# Interface mutations in a nanobody designed against the toxin RelE

## The starting design

The starting design was a nanobody (VHH) modelled against the helices and an adjoining strand of the addiction module toxin RelE from Candidatus Taylorbacteria. All structures and changes in binding were predicted computationally, not measured.

Target sequence: MEYKIVPTKTFERTLKKLDRAVAKRALAKINKLRNNTGEIIRLHFTPKGLEGLYKYKIGEWRVLLWLDESKKEITLYRVGHRKEIYRNL

Starting nanobody sequence: QVQLVETGGGLVQAGGSLRLSCAASGRTFFLLTMAWFRQAPGTEREFVALIDFDDNIYYADSVKGRFVISRDNDKNMAYLQMNSLKSEDTAIYYCGAVFVPITSDESSPSAYRYWGQGTQVTVSS

Modelled complex:
């Protein structure tokens, strides 16, 4: 059974800041998570209120997300360049 | 903060054609999956067609071959060309959108975050 993917308002805002080609590539790669979560990595450090985030690597870009295996649900939190994605968490 | 506005509804004779338009606000239309749903009195909102950000297209079986969905990213528009209309096509038609790619068979209204107000299509005998 594939995962349901749910974007947050924060994810939408960060997606809108990407160049067109990067944004389209990011969405295409995110769609693959519906059937394969093997490449996401749990973050060991998160601020209060953002516990349980994972990262997903897309070249130099990162997607931060939550994974709920029992509900088969992925919640997208933000997307951005690897050098910027963790700022102001 | 995507606003959607449907236009193009009206009264049409069976066998006729109508073109619906969905105008979207903002610069990010090209990232949206756009869909059309419809709702007749006493029924649930029913999937009609979708076109994702990468131009993959899916139709409900009841409209396949008669309806054509398309998009124009330069104008921030999605369209539904409805041909060979039947009385069963009478409904309020809604445009829906979401920033997530939709694989085939995604027919649930709950998958879409943004909705227009709807436009009435009435097909007379």
């Amino acid at each position: 059974m594939e995962y349901k993917i749910v974007p947050t308002k924060t994810f939408e805002r960060t997606l809108k800041k990407l160049d067109r080609a990067v944004a389209k590539r990011a969405l295409a790669k995110i769609n693959k998570l519906r059937n394969n979560t093997g490449e996401i990595i749990r973050l060991h450090f998160t601020p209060k209120g953002l516990e349980g985030l994972y990262k997903y690597k897309i070249g130099e870009w990162r997607v931060l997300l939550w994974l709920d295996e029992s509900k088969k649900e992925i919640t997208l939190y933000r997307v951005g360049h690897r050098k910027e994605i963790y700022r102001n968490l | 903060q995507v606003q959607l506005v449907e236009t193009g509804g009206g009264l049409v004779q069976a066998g006729g054609s109508l073109r619906l338009s969905c105008a979207a606000s903002g610069r990010t239309f090209f990232l949206l999956t756009m869909a059309w749903f419809r709702q007749a009195p006493g029924t649930e909102r029913e999937f009609v067609a979708l076109i994702d950000f990468d131009d993959n297209i899916y139709y409900a079986d009841s409209v396949k071959g008669r309806f054509v969905i398309s998009r124009d990213n330069d104008k921030n528009m999605a369209y539904l060309q409805m041909n060979s209309l039947k009385s069963e096509d009478t409904a309020i038609y809604y445009c829906g959108a979401v920033f997530v790619p939709i694989t085939s068979d995604e027919s649930s209204p709950s998958a879409y975050r943004y909705w227009g107000q709807g436009t009435q299509v009435t097909v007379s005998s």

Residues are numbered sequentially along each chain, not by an antibody scheme. In the nanobody's CDR1, T28 lay against target K16, F30 against target R20 and K24, and L31 among target L15, A23, K24 and L27. F53 of CDR2 covered target K24, L27 and A28.

In CDR3, V98 met target P7, V100 met target I5 and P7, and F99 rested on target E12, L15 and K16. Binder P101 contacted target L27 and N31 and made a backbone hydrogen bond to target R34. Binder R113 and Y114 converged on target E12. Each variant was built on the best design so far and compared with it.

## CDR1 and CDR2 on the target helices

F30Y ranked higher than the starting design and was carried forward. Like phenylalanine, tyrosine lay against target R20 and K24. Its ring can cover the aliphatic stems of these basic residues, and its hydroxyl may suit their polar surroundings, although no new hydrogen bond appeared.

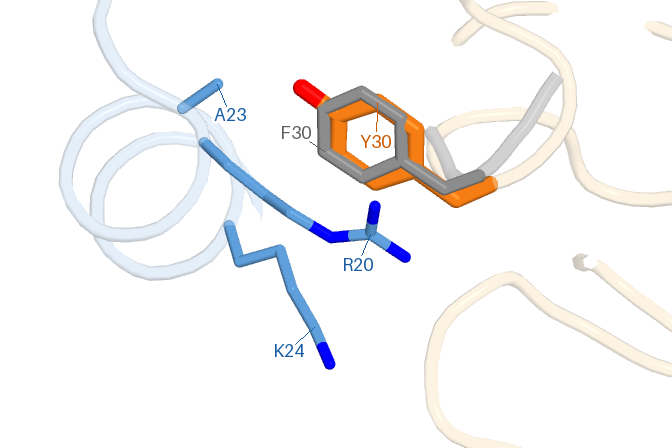
Binder mutation F30Y beside target R20, A23 and K24, with the old side chain in gray, the new one in orange and target residues in blue. Each close-up shows one of several predicted models, with close polar atoms joined by dashes; the description keeps to bonds found in a majority of the models.

With L31G, predicted affinity decreased sharply. Leucine had nestled among target L15, A23, K24 and L27, and the glycine variant could not be placed reliably on the target. Removing the side chain probably left this largely hydrophobic patch unfilled and may also have loosened the loop.

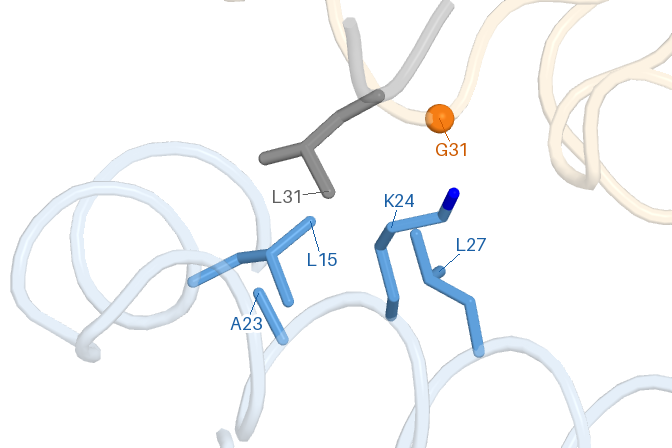
L31G shown with target L15, A23, K24 and L27.

F53Q strengthened the modelled interaction and joined F30Y in the best design so far. Glutamine kept the contact with target L27 but gave up target K24 and A28, and binder L31 also lost touch with target K24. These losses do not explain the gain, though a polar residue may suit this site better than a bulky ring.

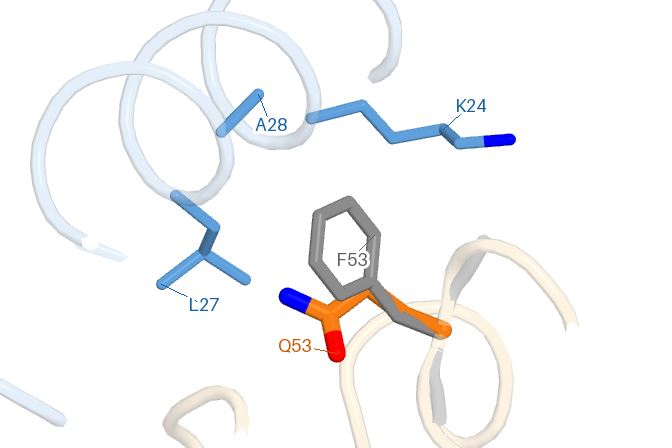
F53Q shown with target K24, L27 and A28.

L31M was strongly disfavored by the calculation. Methionine still reached target L15 and L27 but no longer met target A23. Since both side chains are hydrophobic, the result suggests that leucine's branched shape mattered to the fit.

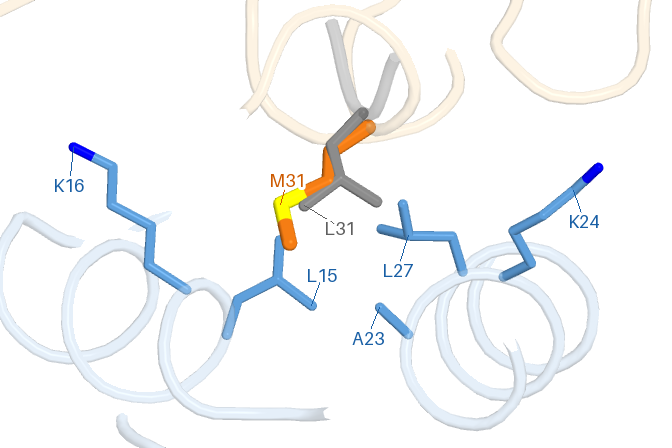
L31M among target L15, K16, A23, K24 and L27.

Y30F, which restored the original residue, ranked far lower. The ring remained against target R20 and K24, while target K24 gained a backbone hydrogen bond with binder Q53 and a salt bridge with binder D54. The contacts do not account for the drop, but tyrosine had now been preferred with either phenylalanine or glutamine at binder position 53.

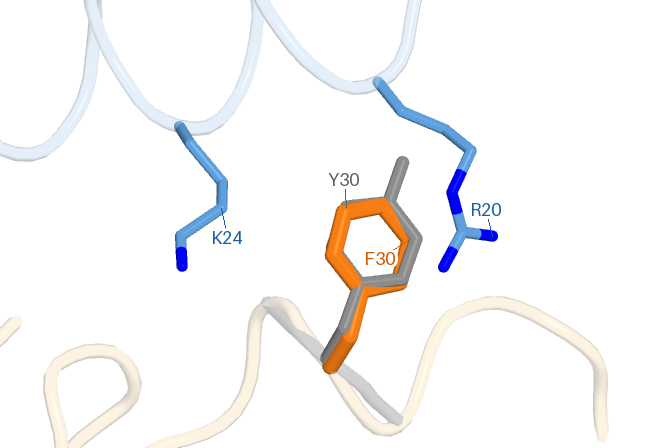
Y30F beside target R20 and K24.

L31I made the modelled interaction much weaker. Like methionine, isoleucine retained target L15 and L27 and lost target A23. It matches leucine in size but branches closer to the backbone, which again pointed to a requirement for shape as well as hydrophobicity.

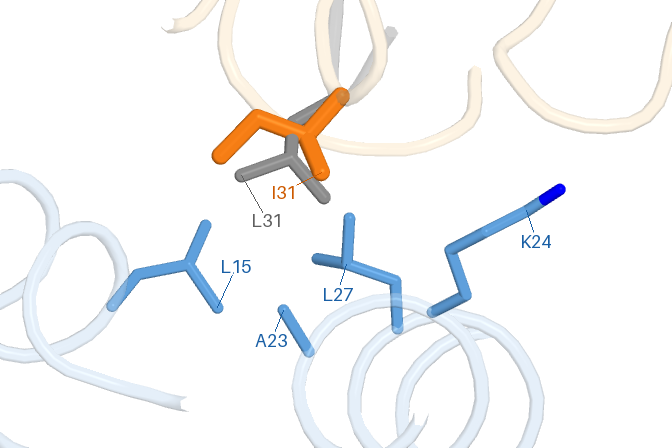
L31I among target L15, A23, K24 and L27.

Y30L decreased predicted affinity. Leucine still contacted target R20 and K24, and binder L31 regained target K24, so no lost contact explained the result. A flat, hydroxyl-bearing ring may complement these long, charged side chains better than an aliphatic group does.

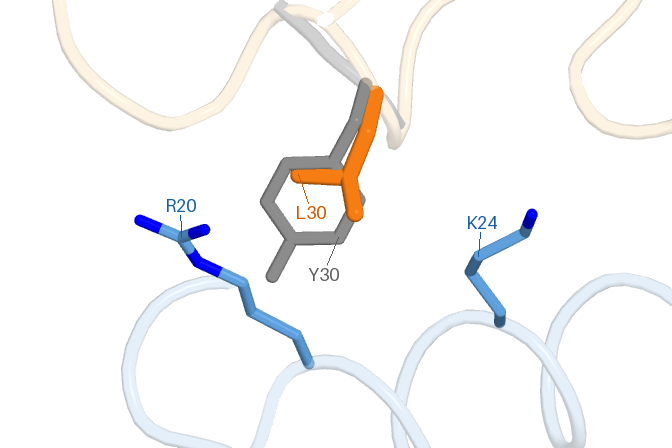
Y30L beside target R20 and K24.

T28N+Q53N was favored by the calculation, and both mutations were kept alongside Y30. Binder N28 lay against target K16 as threonine had, while the shorter N53 only grazed target L27. No added contact explained the improvement, and neither mutation was tested alone, so it could not be assigned to either.

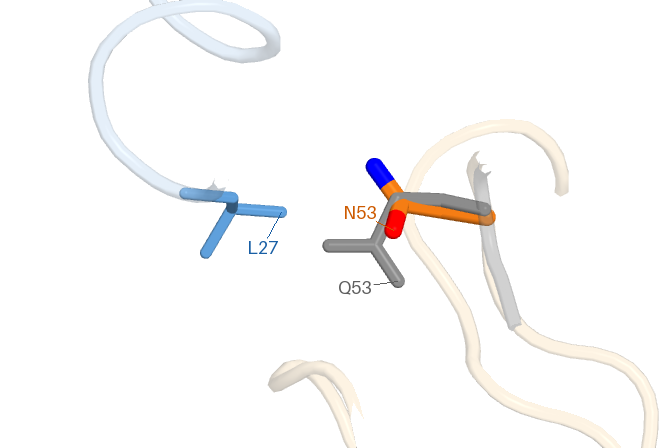
Q53N, from the variant T28N+Q53N, near target L27.

## CDR3 and CDR1 across the strand and helices

V98T+D105F ranked lower than the best design so far. Binder V98 had rested on target P7, which the more polar threonine scarcely reached. D105F removed a negative charge near target E2, but the phenylalanine found no stable partner, and binder E106 lost its contact with target K4. Poorer packing may have outweighed any relief of repulsion, although the two mutations were not separated.

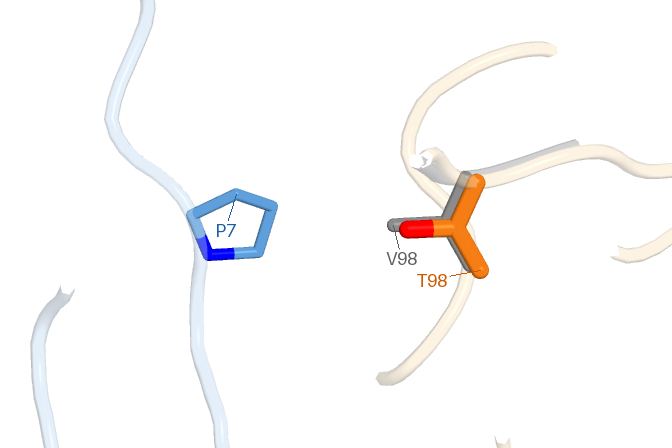
V98T, from the variant V98T+D105F, near target P7.

Y30S caused a large decrease in predicted affinity. Serine touched and hydrogen-bonded to target R20 but lost target K24, and the nanobody shifted. Binder L31 and D54 picked up target K24 and binder V100 reached target L27, while binder V98 and V100 left target P7 and binder F99 left target K16. The tyrosine ring may therefore help to set the orientation of the whole binder.

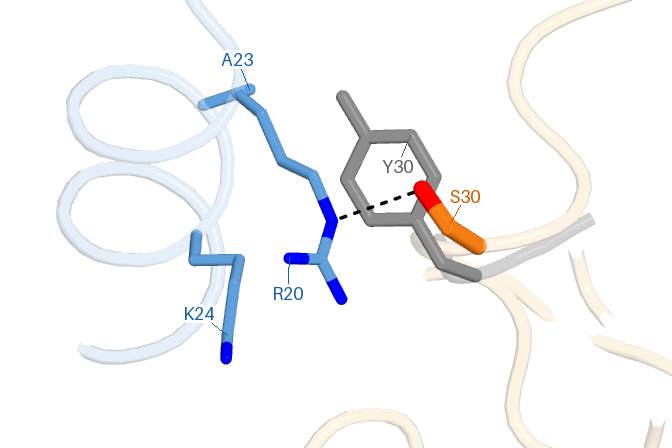
Y30S shown with target R20, A23 and K24.

With V98M, the modelled interaction became much weaker. Methionine preserved the contact with target P7, but the loop changed further along. Binder T103 exchanged its hydrogen bond to target E2 for a backbone hydrogen bond to target R34, binder D105 was no longer near target E2, and binder E106 lost target K4. The longer side chain may have fitted only by displacing other parts of CDR3.

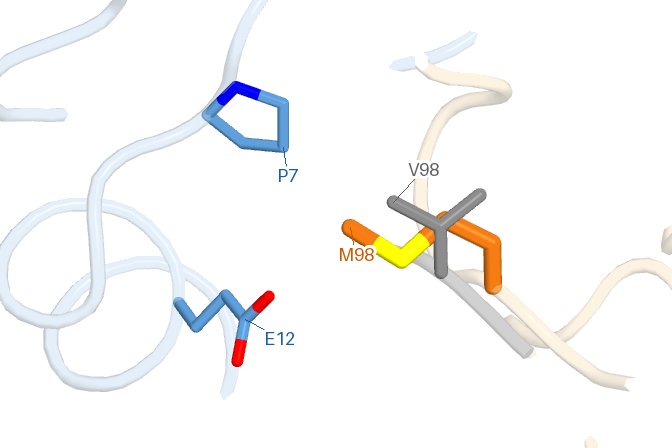
V98M near target P7 and E12.

T103I ranked far lower. Threonine had hydrogen-bonded to target E2 and leaned on target R34, whereas isoleucine merely touched target E2. Binder E106 again lost target K4. Without a hydroxyl, the side chain presented only hydrocarbon to an acidic residue, a likely source of the penalty.

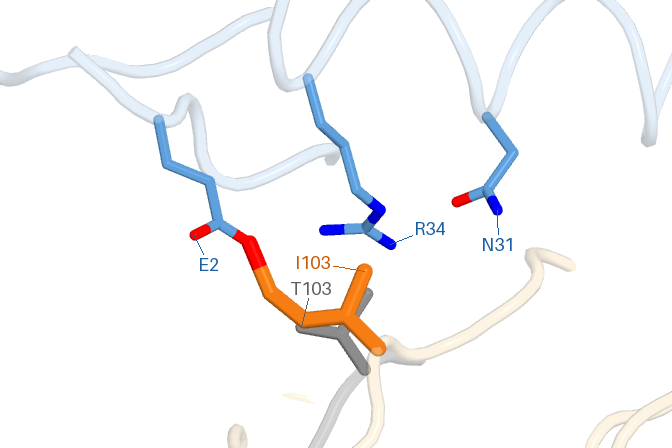
T103I shown with target E2, N31 and R34.

N28V+Y30R was sharply disfavored by the calculation. Binder N28 had contacted target K16 and binder Y30 had spanned target R20 and K24, but the variant yielded no dependable binding geometry. Arginine could be repelled by this basic surface, although the valine may also have contributed.

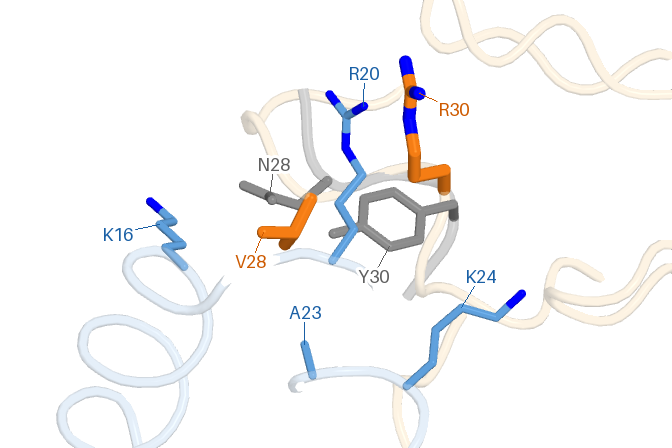
N28V+Y30R beside target K16, R20, A23 and K24.

D105N+R113K weakened the modelled interaction. Binder N105 removed the like charge near target E2 but made only marginal contact with it. Binder R113 had formed a salt bridge with target E12 and a hydrogen bond to the backbone of target P7, whereas lysine simply lay against that proline. The loss of arginine's broad, bridging guanidinium group is a plausible cause, but it was not isolated.

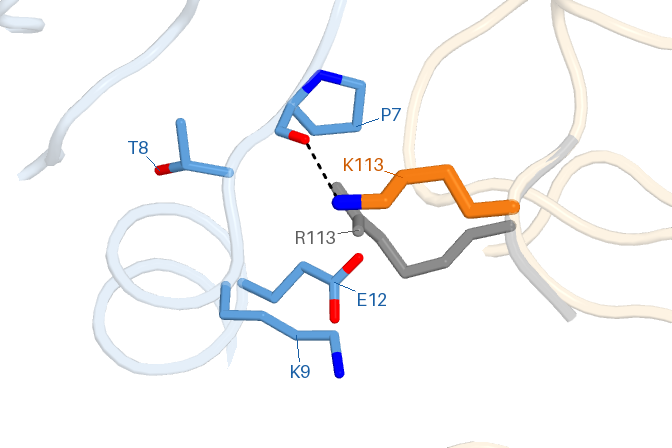
R113K, from the variant D105N+R113K, with target P7, T8, K9 and E12.

With P101V+S110Q, predicted affinity fell steeply. Valine kept the backbone hydrogen bond to target R34 but lost proline's contacts with target L27 and N31, and glutamine did not replace serine's hydrogen bond to target K4. Binder L31, N53 and D54 gained interactions with target K24, while binder V98 and V100 lost target P7 and binder F99 lost target K16. Either mutation could have unseated CDR3, and the new contacts evidently did not compensate.

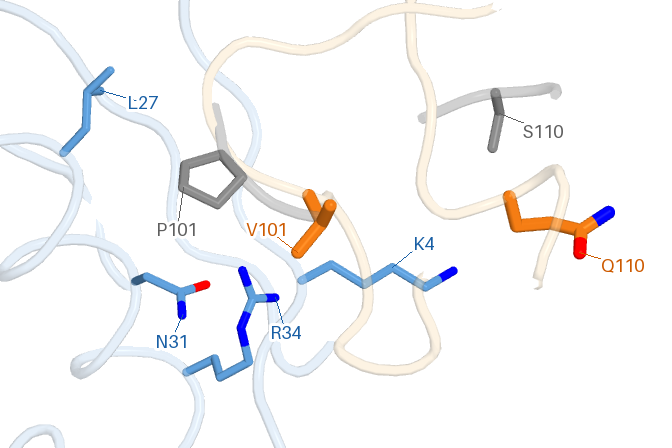
P101V+S110Q shown with target K4, L27, N31 and R34.

P101Y ranked far below the best design so far. Proline had fitted against target L27 and N31 with a backbone hydrogen bond to target R34, and the tyrosine variant had no well-defined placement. The large ring may have crowded the helix, or the loop may have depended on proline's rigidity.

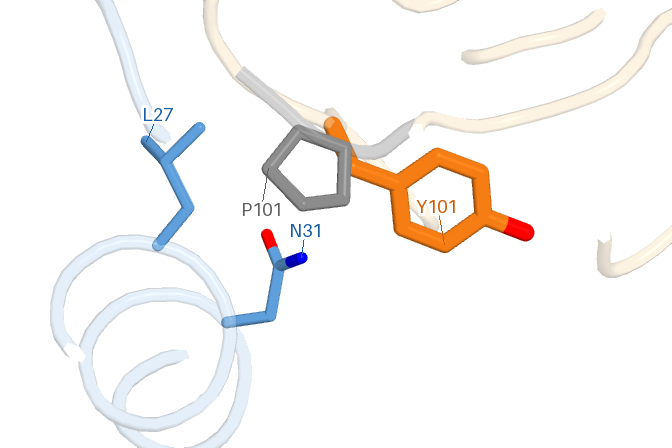
P101Y near target L27 and N31.

L31I+P101Y was heavily disfavored. No reliable complex emerged to show what became of leucine's contacts with target L15, A23 and L27 or proline's with target L27, N31 and R34. Each mutation had already ranked far lower alone, and pairing them on the same target helix brought no rescue.

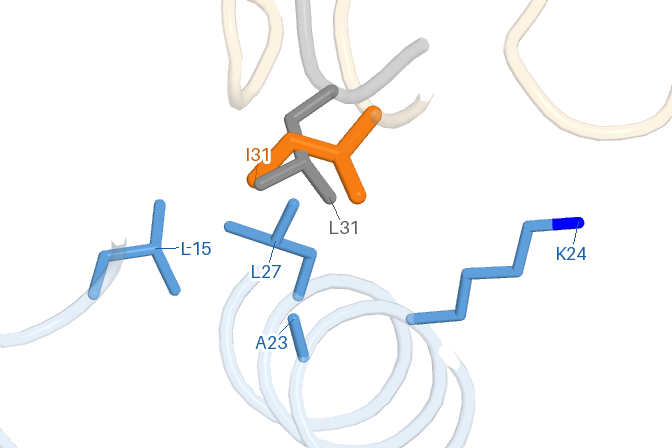
L31I, from the variant L31I+P101Y, among target L15, A23, K24 and L27.

## CDR3 aromatic residues around target E12

F99H greatly weakened the modelled interaction. Phenylalanine had covered target E12, L15 and K16, and with histidine the nanobody's position became uncertain. The smaller, more polar ring was probably a poor match for target L15 and the aliphatic portions of its charged neighbors.

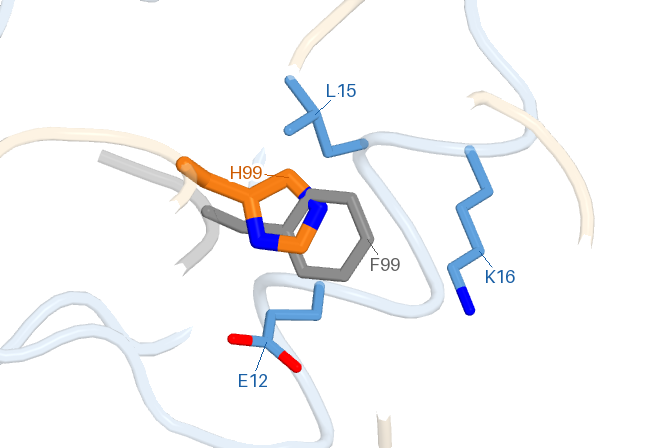
F99H shown with target E12, L15 and K16.

For Y114R, predicted affinity was much lower. Tyrosine had both rested against target E12 and hydrogen-bonded to it, and the arginine variant gave no trustworthy model of the complex. An opposite charge near the glutamate was not enough, perhaps because binder R113 already supplied one and the ring's packing was lost.

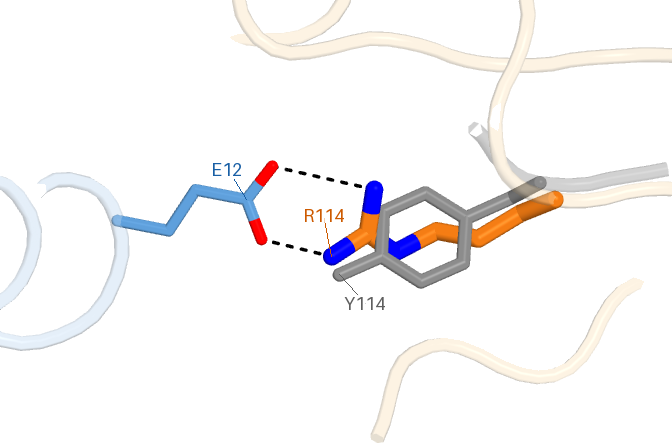
Y114R beside target E12.

## The resulting interface

The best design overall carried T28N+F30Y+F53N relative to the start, with position 53 reached by way of glutamine. It ranked far higher than the starting design, and its interface was predicted with confidence.

Final nanobody sequence: QVQLVETGGGLVQAGGSLRLSCAASGRNFYLLTMAWFRQAPGTEREFVALIDNDDNIYYADSVKGRFVISRDNDKNMAYLQMNSLKSEDTAIYYCGAVFVPITSDESSPSAYRYWGQGTQVTVSS

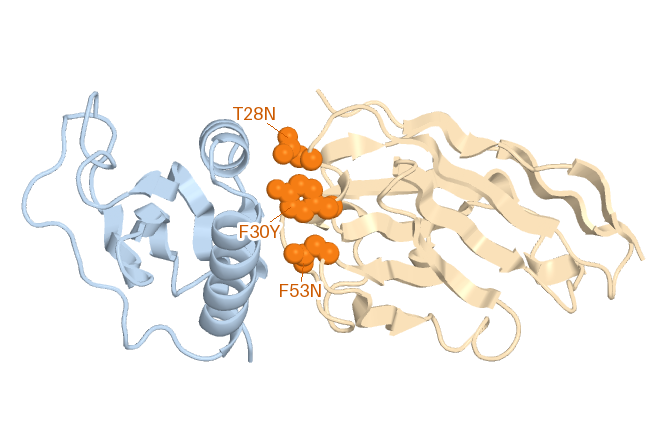
The whole final complex, with the target in pale blue, the binder in pale orange and the side chains that differ from the start as orange spheres.

## What the predictions favor against RelE

The predictions favored closely fitted hydrophobic side chains on the target helices: binder L31 on target L15, A23 and L27, binder F99 on target E12, L15 and K16, and binder P101 on target L27 and N31. Compact valines at binder positions 98 and 100 covered target P7, although position 100 was never varied. Against target R20 and K24, tyrosine was preferred to every alternative tried at binder position 30. Binder position 53 did better with a polar amide than with phenylalanine, and asparagines at 28 and 53 were favored as a pair.

Around this core, the calculation favored keeping specific polar partners: the hydroxyl of binder T103 for target E2, and binder Y114 for target E12. Binder R113 at target E12 and binder S110 at target K4 also appeared worth keeping, on the less direct evidence of double mutants.

The changes to avoid, by these predictions, were reshaping or removing the leucine at binder position 31, lengthening position 98, replacing the rings at 30, 99, 101 or 114, and exchanging the hydroxyl at 103 for hydrocarbon. Added contacts were a poor guide, since every variant that gained an interaction with target K24 ranked lower.